# Fitting a nanobody to a PadR domain

A surface that mixes aromatic rings with charged side chains poses a double problem: a binder must shield the rings from water while leaving each charge either solvated or paired. The target here, a transcription regulator PadR N-terminal domain-containing protein, presents such a surface across its helices and neighbouring loops.

Target sequence: MSEYSLKERVQMLTSSLVYGGPMTFEQIKKLDWLKNTSEYGILFYLREAERYEWIKTKCFKGDKPNIYSATAKGRKMADARD

Starting nanobody: ELQLVESGGGLVQAGGSLTVSCAASGDTSSIKNMGWSRQAPGKERELVAEISRGGSTNYADTVKGRFTISRDNAKNTLYLQMNSLKPEDTAMYYCAALVRDSSGNAVLHWGQGTQVTVSG

A model of the two together, with the target as the first chain:
Amino acid sequence: MSEYSLKERVQMLTSSLVYGGPMTFEQIKKLDWLKNTSEYGILFYLREAERYEWIKTKCFKGDKPNIYSATAKGRKMADARD
Amino acid sequence: ELQLVESGGGLVQAGGSLTVSCAASGDTSSIKNMGWSRQAPGKERELVAEISRGGSTNYADTVKGRFTISRDNAKNTLYLQMNSLKPEDTAMYYCAALVRDSSGNAVLHWGQGTQVTVSG
């Protein structure tokens, strides 16, 4: 989908976490609007969302997957956009 | 532990060609996809191209037909051949590698970038 800019796609990812709650990478991959996006592209969006400080990543010891969640800043962005 | 080092950037005239490279070292056995992104002054970062371990490629519309991504899995080196360069291709070019960490998480590892400047 080339209709949306990079920033718009990063905003959409952040909004998905705001309204859908914290997610693992495997859960993010299953979001319908991302079904045709490569893992590389999704990770790129996550990195950009972190750079904007709209999301944070919780890492765990052991074999637990990372959890991505919206920050307060990301929630404010999503509320203003919606 | 994984390290990515870009090289080959420089100054080139519009219409010219340049190849940038990315050498991966350290824990390279878990690398899956690799790719290039770029960021011009005052602009957002842009995905440029990616390539899977098996050789499947994807390109941004802005570079399709002019740029070719390739990789040498034996040397753990990624290439971007840039032809028909335009001033708007001026940017810092970043290499990234998709890896699985010890917990099975997919993550991108990034290089420091190499500058490409297209004059004329």

All structures and outcomes here are model-based predictions, untested by experiment. Residues are numbered sequentially along each chain, without an antibody numbering scheme. Each trial makes substitutions in the parent sequence, meaning the best binder so far, and only a predicted improvement is carried forward.

## CDR2 and the middle of CDR3

The first trial puts aspartate in place of Glu50, a CDR2 residue that hydrogen-bonds to the target's Ser38 and rests against its Tyr40. Our model estimates that this diminishes binding, so the substitution is set aside. Asp50 keeps both contacts, while target Tyr40 gains a backbone hydrogen bond with binder Trp36 and loses touch with binder Leu98. These shifts do not clearly explain the loss.

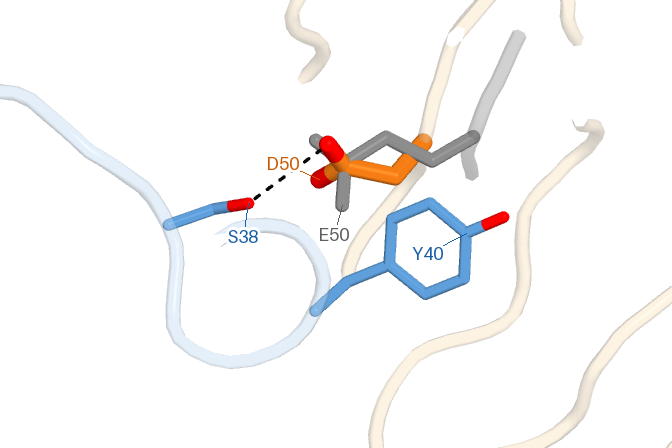
Aspartate (orange) in place of the binder's Glu50 (gray), with target Ser38 and Tyr40 in blue. Here and below, any dashes link polar atoms that lie close in one sampled model; the text goes by what most predictions agree on, which may be fewer bonds.

Next comes tyrosine in place of Ser102, a CDR3 residue that only grazes target Asp63. Introduced into the binder, it gives a predicted affinity that is essentially conserved, and the parent sequence stands. Tyr102 finds no lasting partner, which suggests that its ring stays in solvent. Elsewhere, the binder's framework residue Glu44 gains a hydrogen bond to target Tyr52.

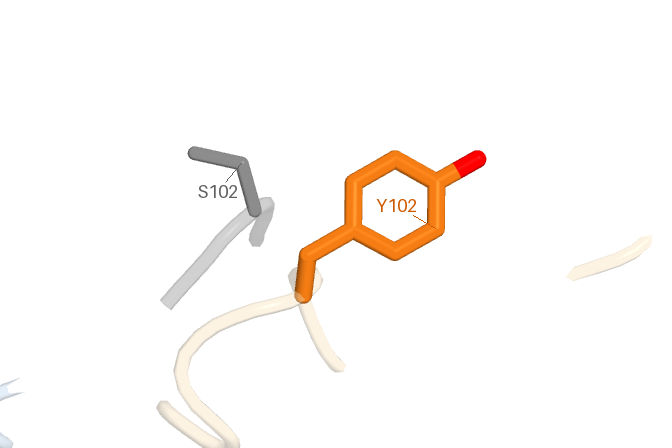
Tyrosine in place of the binder's Ser102, with no target residue near enough to draw.

One position earlier, serine goes in place of Asp101, which has no stable contact with the target. In this variant, modelled recognition of the target is about the same, so Asp101 stays. The serine is equally unengaged, and the hydrogen bond from binder Glu44 to target Tyr52 again appears without evident benefit.

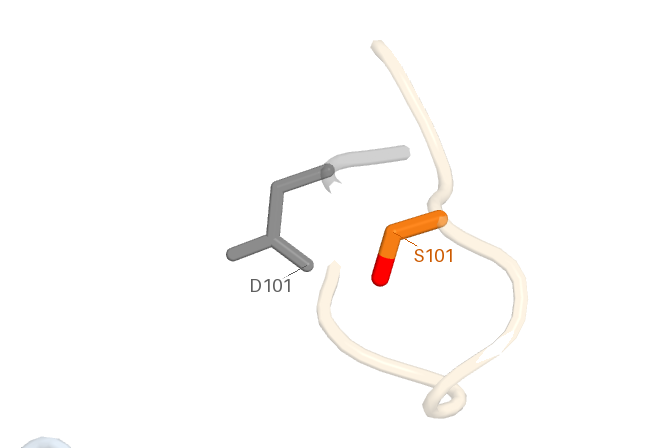
Serine in place of the binder's Asp101, with no target residue close by.

## Where CDR3 meets the target's acids and loop

This trial combines tyrosine in place of Arg100 with isoleucine in place of Asn105. Arg100 forms salt bridges with the target's Glu26 and Glu39, close to its like-charged Lys29. Asn105 lies against target Pro65 and Asn66, hydrogen-bonding to the latter's backbone and side chain. The prediction for the pair: binding deteriorates sharply versus the parent sequence. No reliable bound structure emerges. Lost charge pairing and lost hydrogen bonds are both plausible causes.

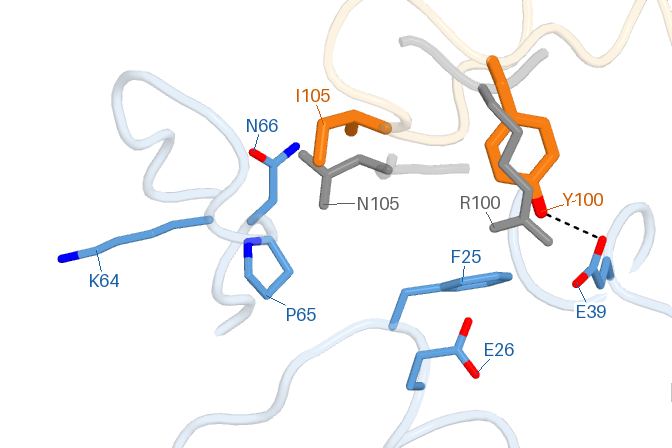
Tyrosine in place of Arg100 and isoleucine in place of Asn105, with target Glu26, Glu39, Pro65 and Asn66.

The next variant has tyrosine in place of Glu50, glycine in place of Leu98 and aspartate in place of Asn105. Glu50 meets target Ser38 and Tyr40, Leu98 touches target Glu39, Tyr40 and Leu43, and Asn105 holds the target's Pro65–Asn66 loop. The model says this set greatly weakens the interface. It cannot place the variant with confidence, so crowding by tyrosine, a cavity left by glycine and the new charge all remain suspects.

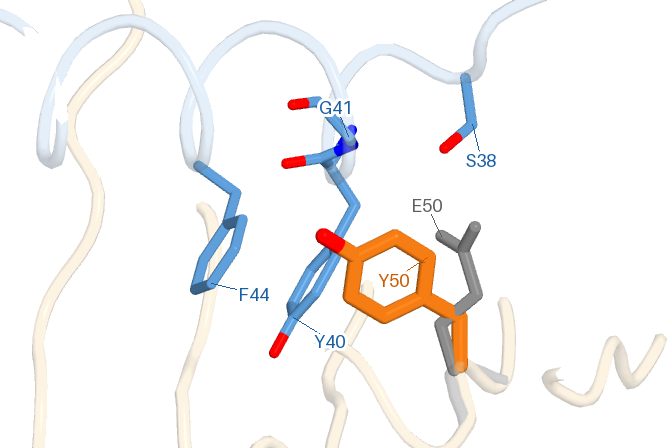
Tyrosine in place of Glu50, laid onto the parent's pose beside target Ser38, Tyr40, Gly41 and Phe44.

Histidine in place of Asn105 alters only the residue facing target Pro65 and Asn66. Next to the parent sequence, this variant is predicted to bind worse. Its placement is uncertain, but although histidine can form hydrogen bonds, its ring probably cannot reproduce the geometry of the smaller amide.

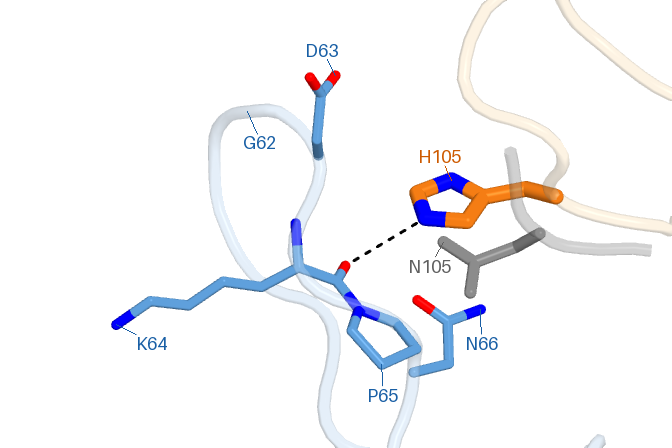
Histidine in place of Asn105, with the target loop from Gly62 to Asn66.

Valine in place of Arg100 now accompanies aspartate in place of Asn105, changing the partners of the target's Glu26 and Glu39 and of its loop. Our model estimates that binding is greatly diminished, and it offers no dependable structure. Removing a positive charge while adding a negative one may suit this acid-bearing region poorly.

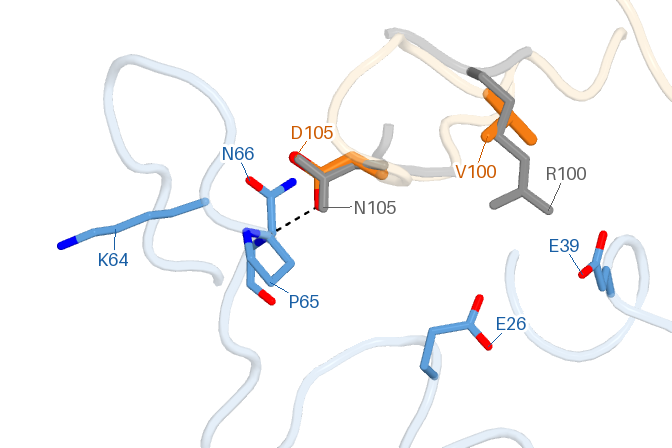
Valine in place of Arg100 and aspartate in place of Asn105, with target Glu26, Glu39, Pro65 and Asn66.

Another pairing puts tyrosine in place of Asn105, at the target loop, and isoleucine in place of Val107, which just brushes target Leu43. Introduced together, they give a predicted affinity that is severely compromised. The new contacts are unresolved. Tyrosine is the more drastic change, but the trial does not separate the two.

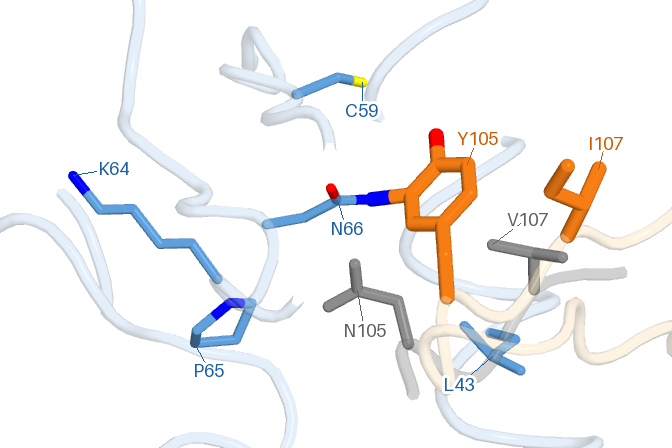
Tyrosine in place of Asn105 and isoleucine in place of Val107, with target Leu43, Pro65 and Asn66.

Glutamate in place of Ser102 revisits the glancing contact with target Asp63. In this variant, computed recognition of the target is intact but no better, so serine stays. Glu102 also hardly reaches Asp63, and the position seems too exposed for either a ring or a charge to matter.

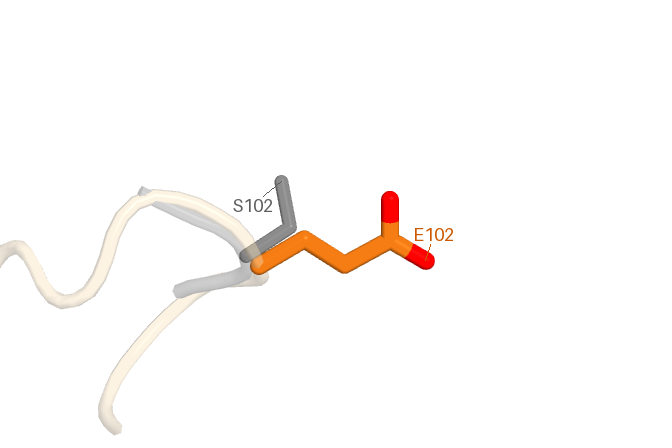
Glutamate in place of the binder's Ser102, with no target residue near enough to draw.

Phenylalanine in place of Asn105, the partner of target Pro65 and Asn66: predicted binding deteriorates steeply versus the parent sequence. The model finds no convincing arrangement for the complex. Phenylalanine is bulky and its side chain cannot make the amide's hydrogen bonds, which may be why it costs more than histidine.

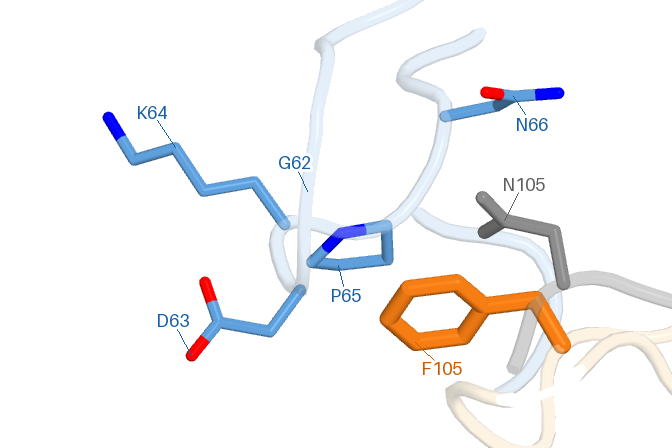
Phenylalanine in place of Asn105, with target residues Gly62 through Asn66.

The following trial puts aspartate in place of both Ser103 and Asn105, and valine in place of Leu108. Ser103 hydrogen-bonds to the backbone of target Gly62 and touches target Asp63, along the loop that Asn105 holds. Leu108 covers target Tyr40, Leu43 and Phe44. The model says these substitutions weaken the interface substantially, and leaves their contacts undefined. The acids may repel target Asp63, and valine may cover too little hydrophobic surface.

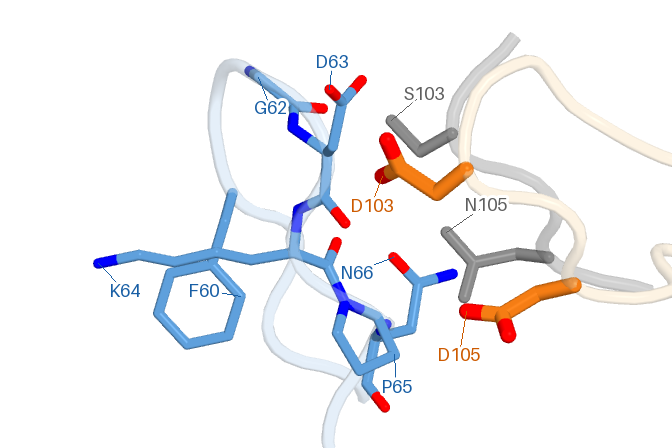
Aspartates in place of Ser103 and Asn105, laid onto the parent's pose near target Gly62, Asp63, Pro65 and Asn66.

## The aromatic face of the target helix

The parent sequence, still the starting nanobody, now receives aspartate in place of Glu50, lysine in place of Arg100 and phenylalanine in place of Leu108. On the target, the old residues respectively engage Ser38 and Tyr40, the acids Glu26 and Glu39, and the patch of Tyr40, Leu43 and Phe44. Next to the parent sequence, this variant is expected to bind better, and all three substitutions are carried forward.

Asp50 and Lys100 keep their predecessors' contacts, while Phe108 covers the patch and extends to target Arg47. Binder Glu44 gains its hydrogen bond to target Tyr52, and binder Leu98 leaves target Tyr40. Broader aromatic packing is a plausible explanation, although no substitution can be credited individually. Asp50 is unfavourable alone, so it may be a passenger or depend on its companions.

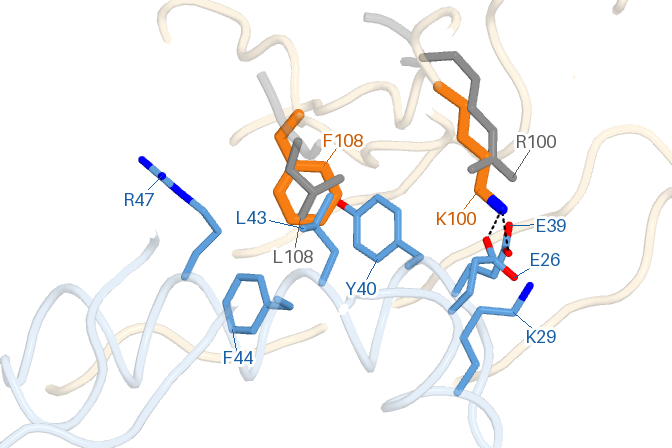
Lysine in place of Arg100 and phenylalanine in place of Leu108, with target Glu26, Glu39, Tyr40, Leu43, Phe44 and Arg47.

Glutamate in place of Asp50 and leucine in place of Phe108 restore two original neighbours of target Tyr40, alongside threonine in place of Val99, which has no regular target partner. Our model estimates that this diminishes binding, so the parent sequence is kept.

Glu50 makes the same contacts, Thr99 stays unengaged, and Leu108 still reaches target Arg47, adding a backbone hydrogen bond. Touching Arg47 is therefore not sufficient. Despite some gains elsewhere, binder Asn33 and Gly35 lose target Tyr40, and binder Lys100 loses its salt bridge to target Glu26, suggesting a less favourable seating overall.

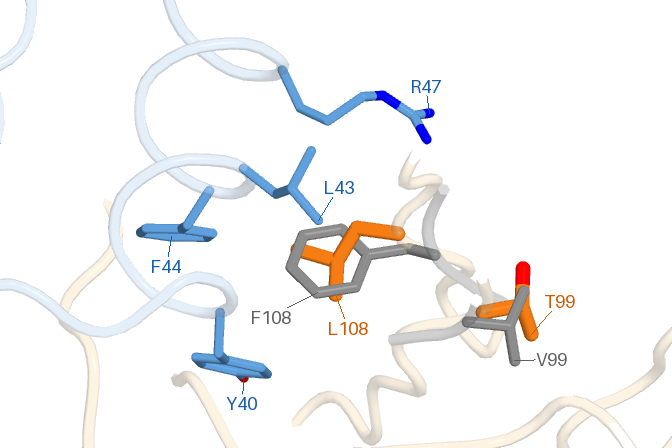
Leucine in place of Phe108 and threonine in place of Val99, with target Tyr40, Leu43, Phe44 and Arg47.

Next, leucine goes in place of both Asn33 and Ala106, and tyrosine in place of Phe108. Asn33 leans on target Tyr40, Ala106 nestles against target Phe25 and Leu43, and Phe108 spans the hydrophobic patch. Introduced into the binder, the set gives a computed affinity that is heavily compromised. No trustworthy structure results, but the leucines may fit badly or the added hydroxyl may be buried without a partner.

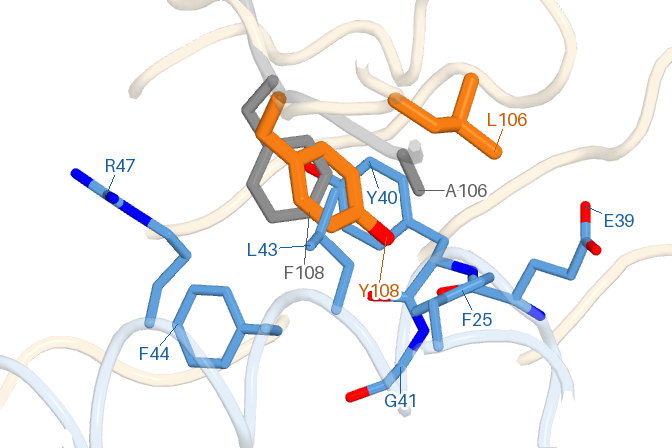
Leucine in place of Ala106 and tyrosine in place of Phe108, laid onto the parent's pose near target Phe25, Tyr40, Leu43 and Phe44.

A further trial puts isoleucine in place of Gly35 and proline in place of both Ala96 and Val107. Gly35 hydrogen-bonds through its backbone to target Tyr40, Ala96 touches that same residue, and Val107 skims target Leu43. In this variant, predicted recognition of the target is far poorer. The binding geometry is unclear, though isoleucine could crowd Tyr40 and the prolines could distort the CDR3 backbone.

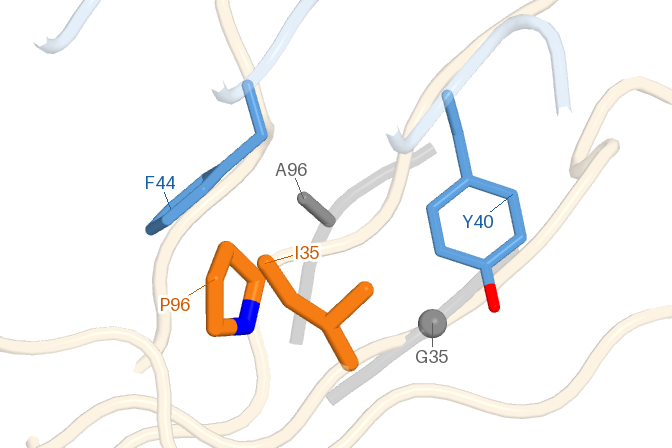
Isoleucine in place of Gly35 and proline in place of Ala96, with target Tyr40 and Phe44.

## CDR1 and the rim of the site

Aspartate in place of Asn33, the CDR1 residue resting on target Tyr40: predicted binding improves over the parent sequence, and the substitution is kept. Asp33 retains that packing and adds a hydrogen bond to the Tyr40 backbone. Backbone NH groups near the start of a helix are good partners for a carboxylate, which may outweigh repulsion from nearby target Glu39.

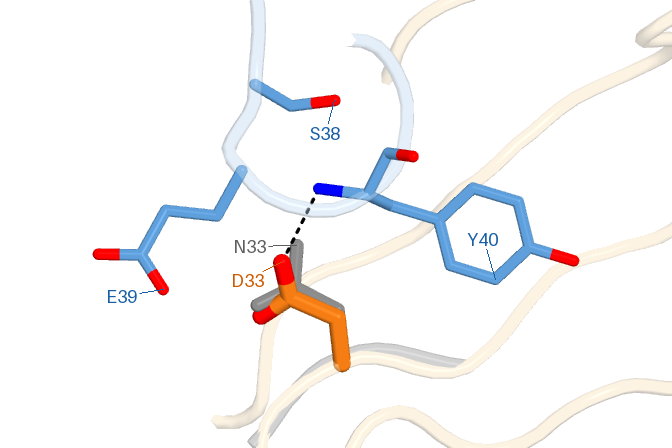
Aspartate in place of Asn33, with target Ser38, Glu39 and Tyr40.

Tryptophan then goes in place of both Asp33 and Ser103, which hydrogen-bond to the target backbone at Tyr40 and Gly62, respectively. The model says the pair greatly weakens the interface, and it is discarded.

Trp33 lies across target Ser38, Glu39 and Tyr40, and Trp103 against target Phe60 and Lys61, but neither keeps the hydrogen bond. Among other rearrangements, binder Gly35 and Ala96 lose target Tyr40. The added bulk seems to displace specific interactions that the new packing cannot replace.

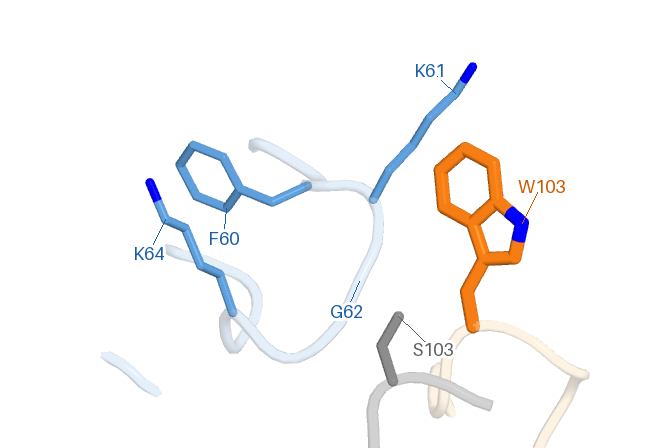
Tryptophan in place of Ser103, with target Phe60, Lys61, Gly62 and Lys64.

Arginine in place of Lys32, which has no persistent target contact, is paired with threonine in place of Val107, at the fringe of target Leu43. Next to the parent sequence, this variant is predicted to bind better, and both substitutions are kept.

Arg32 forms a salt bridge with target Glu39, Thr107 remains marginal, and binder Ser103 loses its hydrogen bond to target Gly62. The salt bridge is a plausible source of the gain, although neither substitution is tested alone.

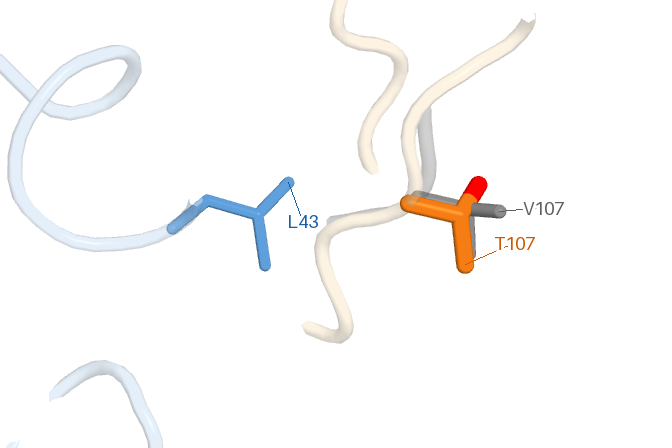
Threonine in place of Val107, with target Leu43.

## The whole interface

This last variant is the best overall. It differs from the start by Arg32, Asp33, Asp50, Lys100, Thr107 and Phe108, and is predicted to bind far better, with moderate confidence in the modelled interface.

Final nanobody: ELQLVESGGGLVQAGGSLTVSCAASGDTSSIRDMGWSRQAPGKERELVADISRGGSTNYADTVKGRFTISRDNAKNTLYLQMNSLKPEDTAMYYCAALVKDSSGNATFHWGQGTQVTVSG

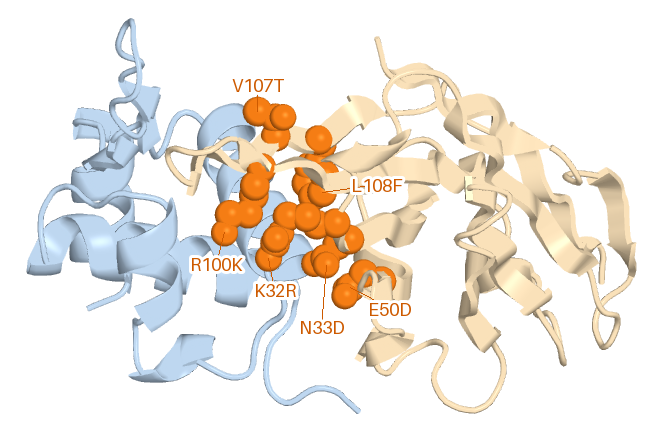
The final complex, with the target in pale blue, the binder in pale orange and the side chains that differ from the start as orange spheres.

The predictions favor a binder that closely surrounds the target's Tyr40, Leu43 and Phe44. The binder's hydrophobic Leu47, Leu98, Phe108 and Trp110 provide cover, together with its small Gly35, Ala96 and Ala106. Variants that enlarge those small residues fare badly, though always in combination with other changes.

Around this core, the predictions favor matched polar groups on the binder: positive side chains at 32 for target Glu39 and at 100 for target Glu26 and Glu39, aspartate at 33 for the target's helix backbone, and an acid at 50 for target Ser38. The target loop is best served by a compact amide at binder position 105, and probably by a small polar residue at 103.

Binder positions 101 and 102 tolerate the substitutions tried but offer no predicted gain. The clearest thing to avoid is a ring in place of Asn105. The combined trials also caution against losing the charge at 100, adding bulk at 33 or 103, and putting proline into the flanks of CDR3.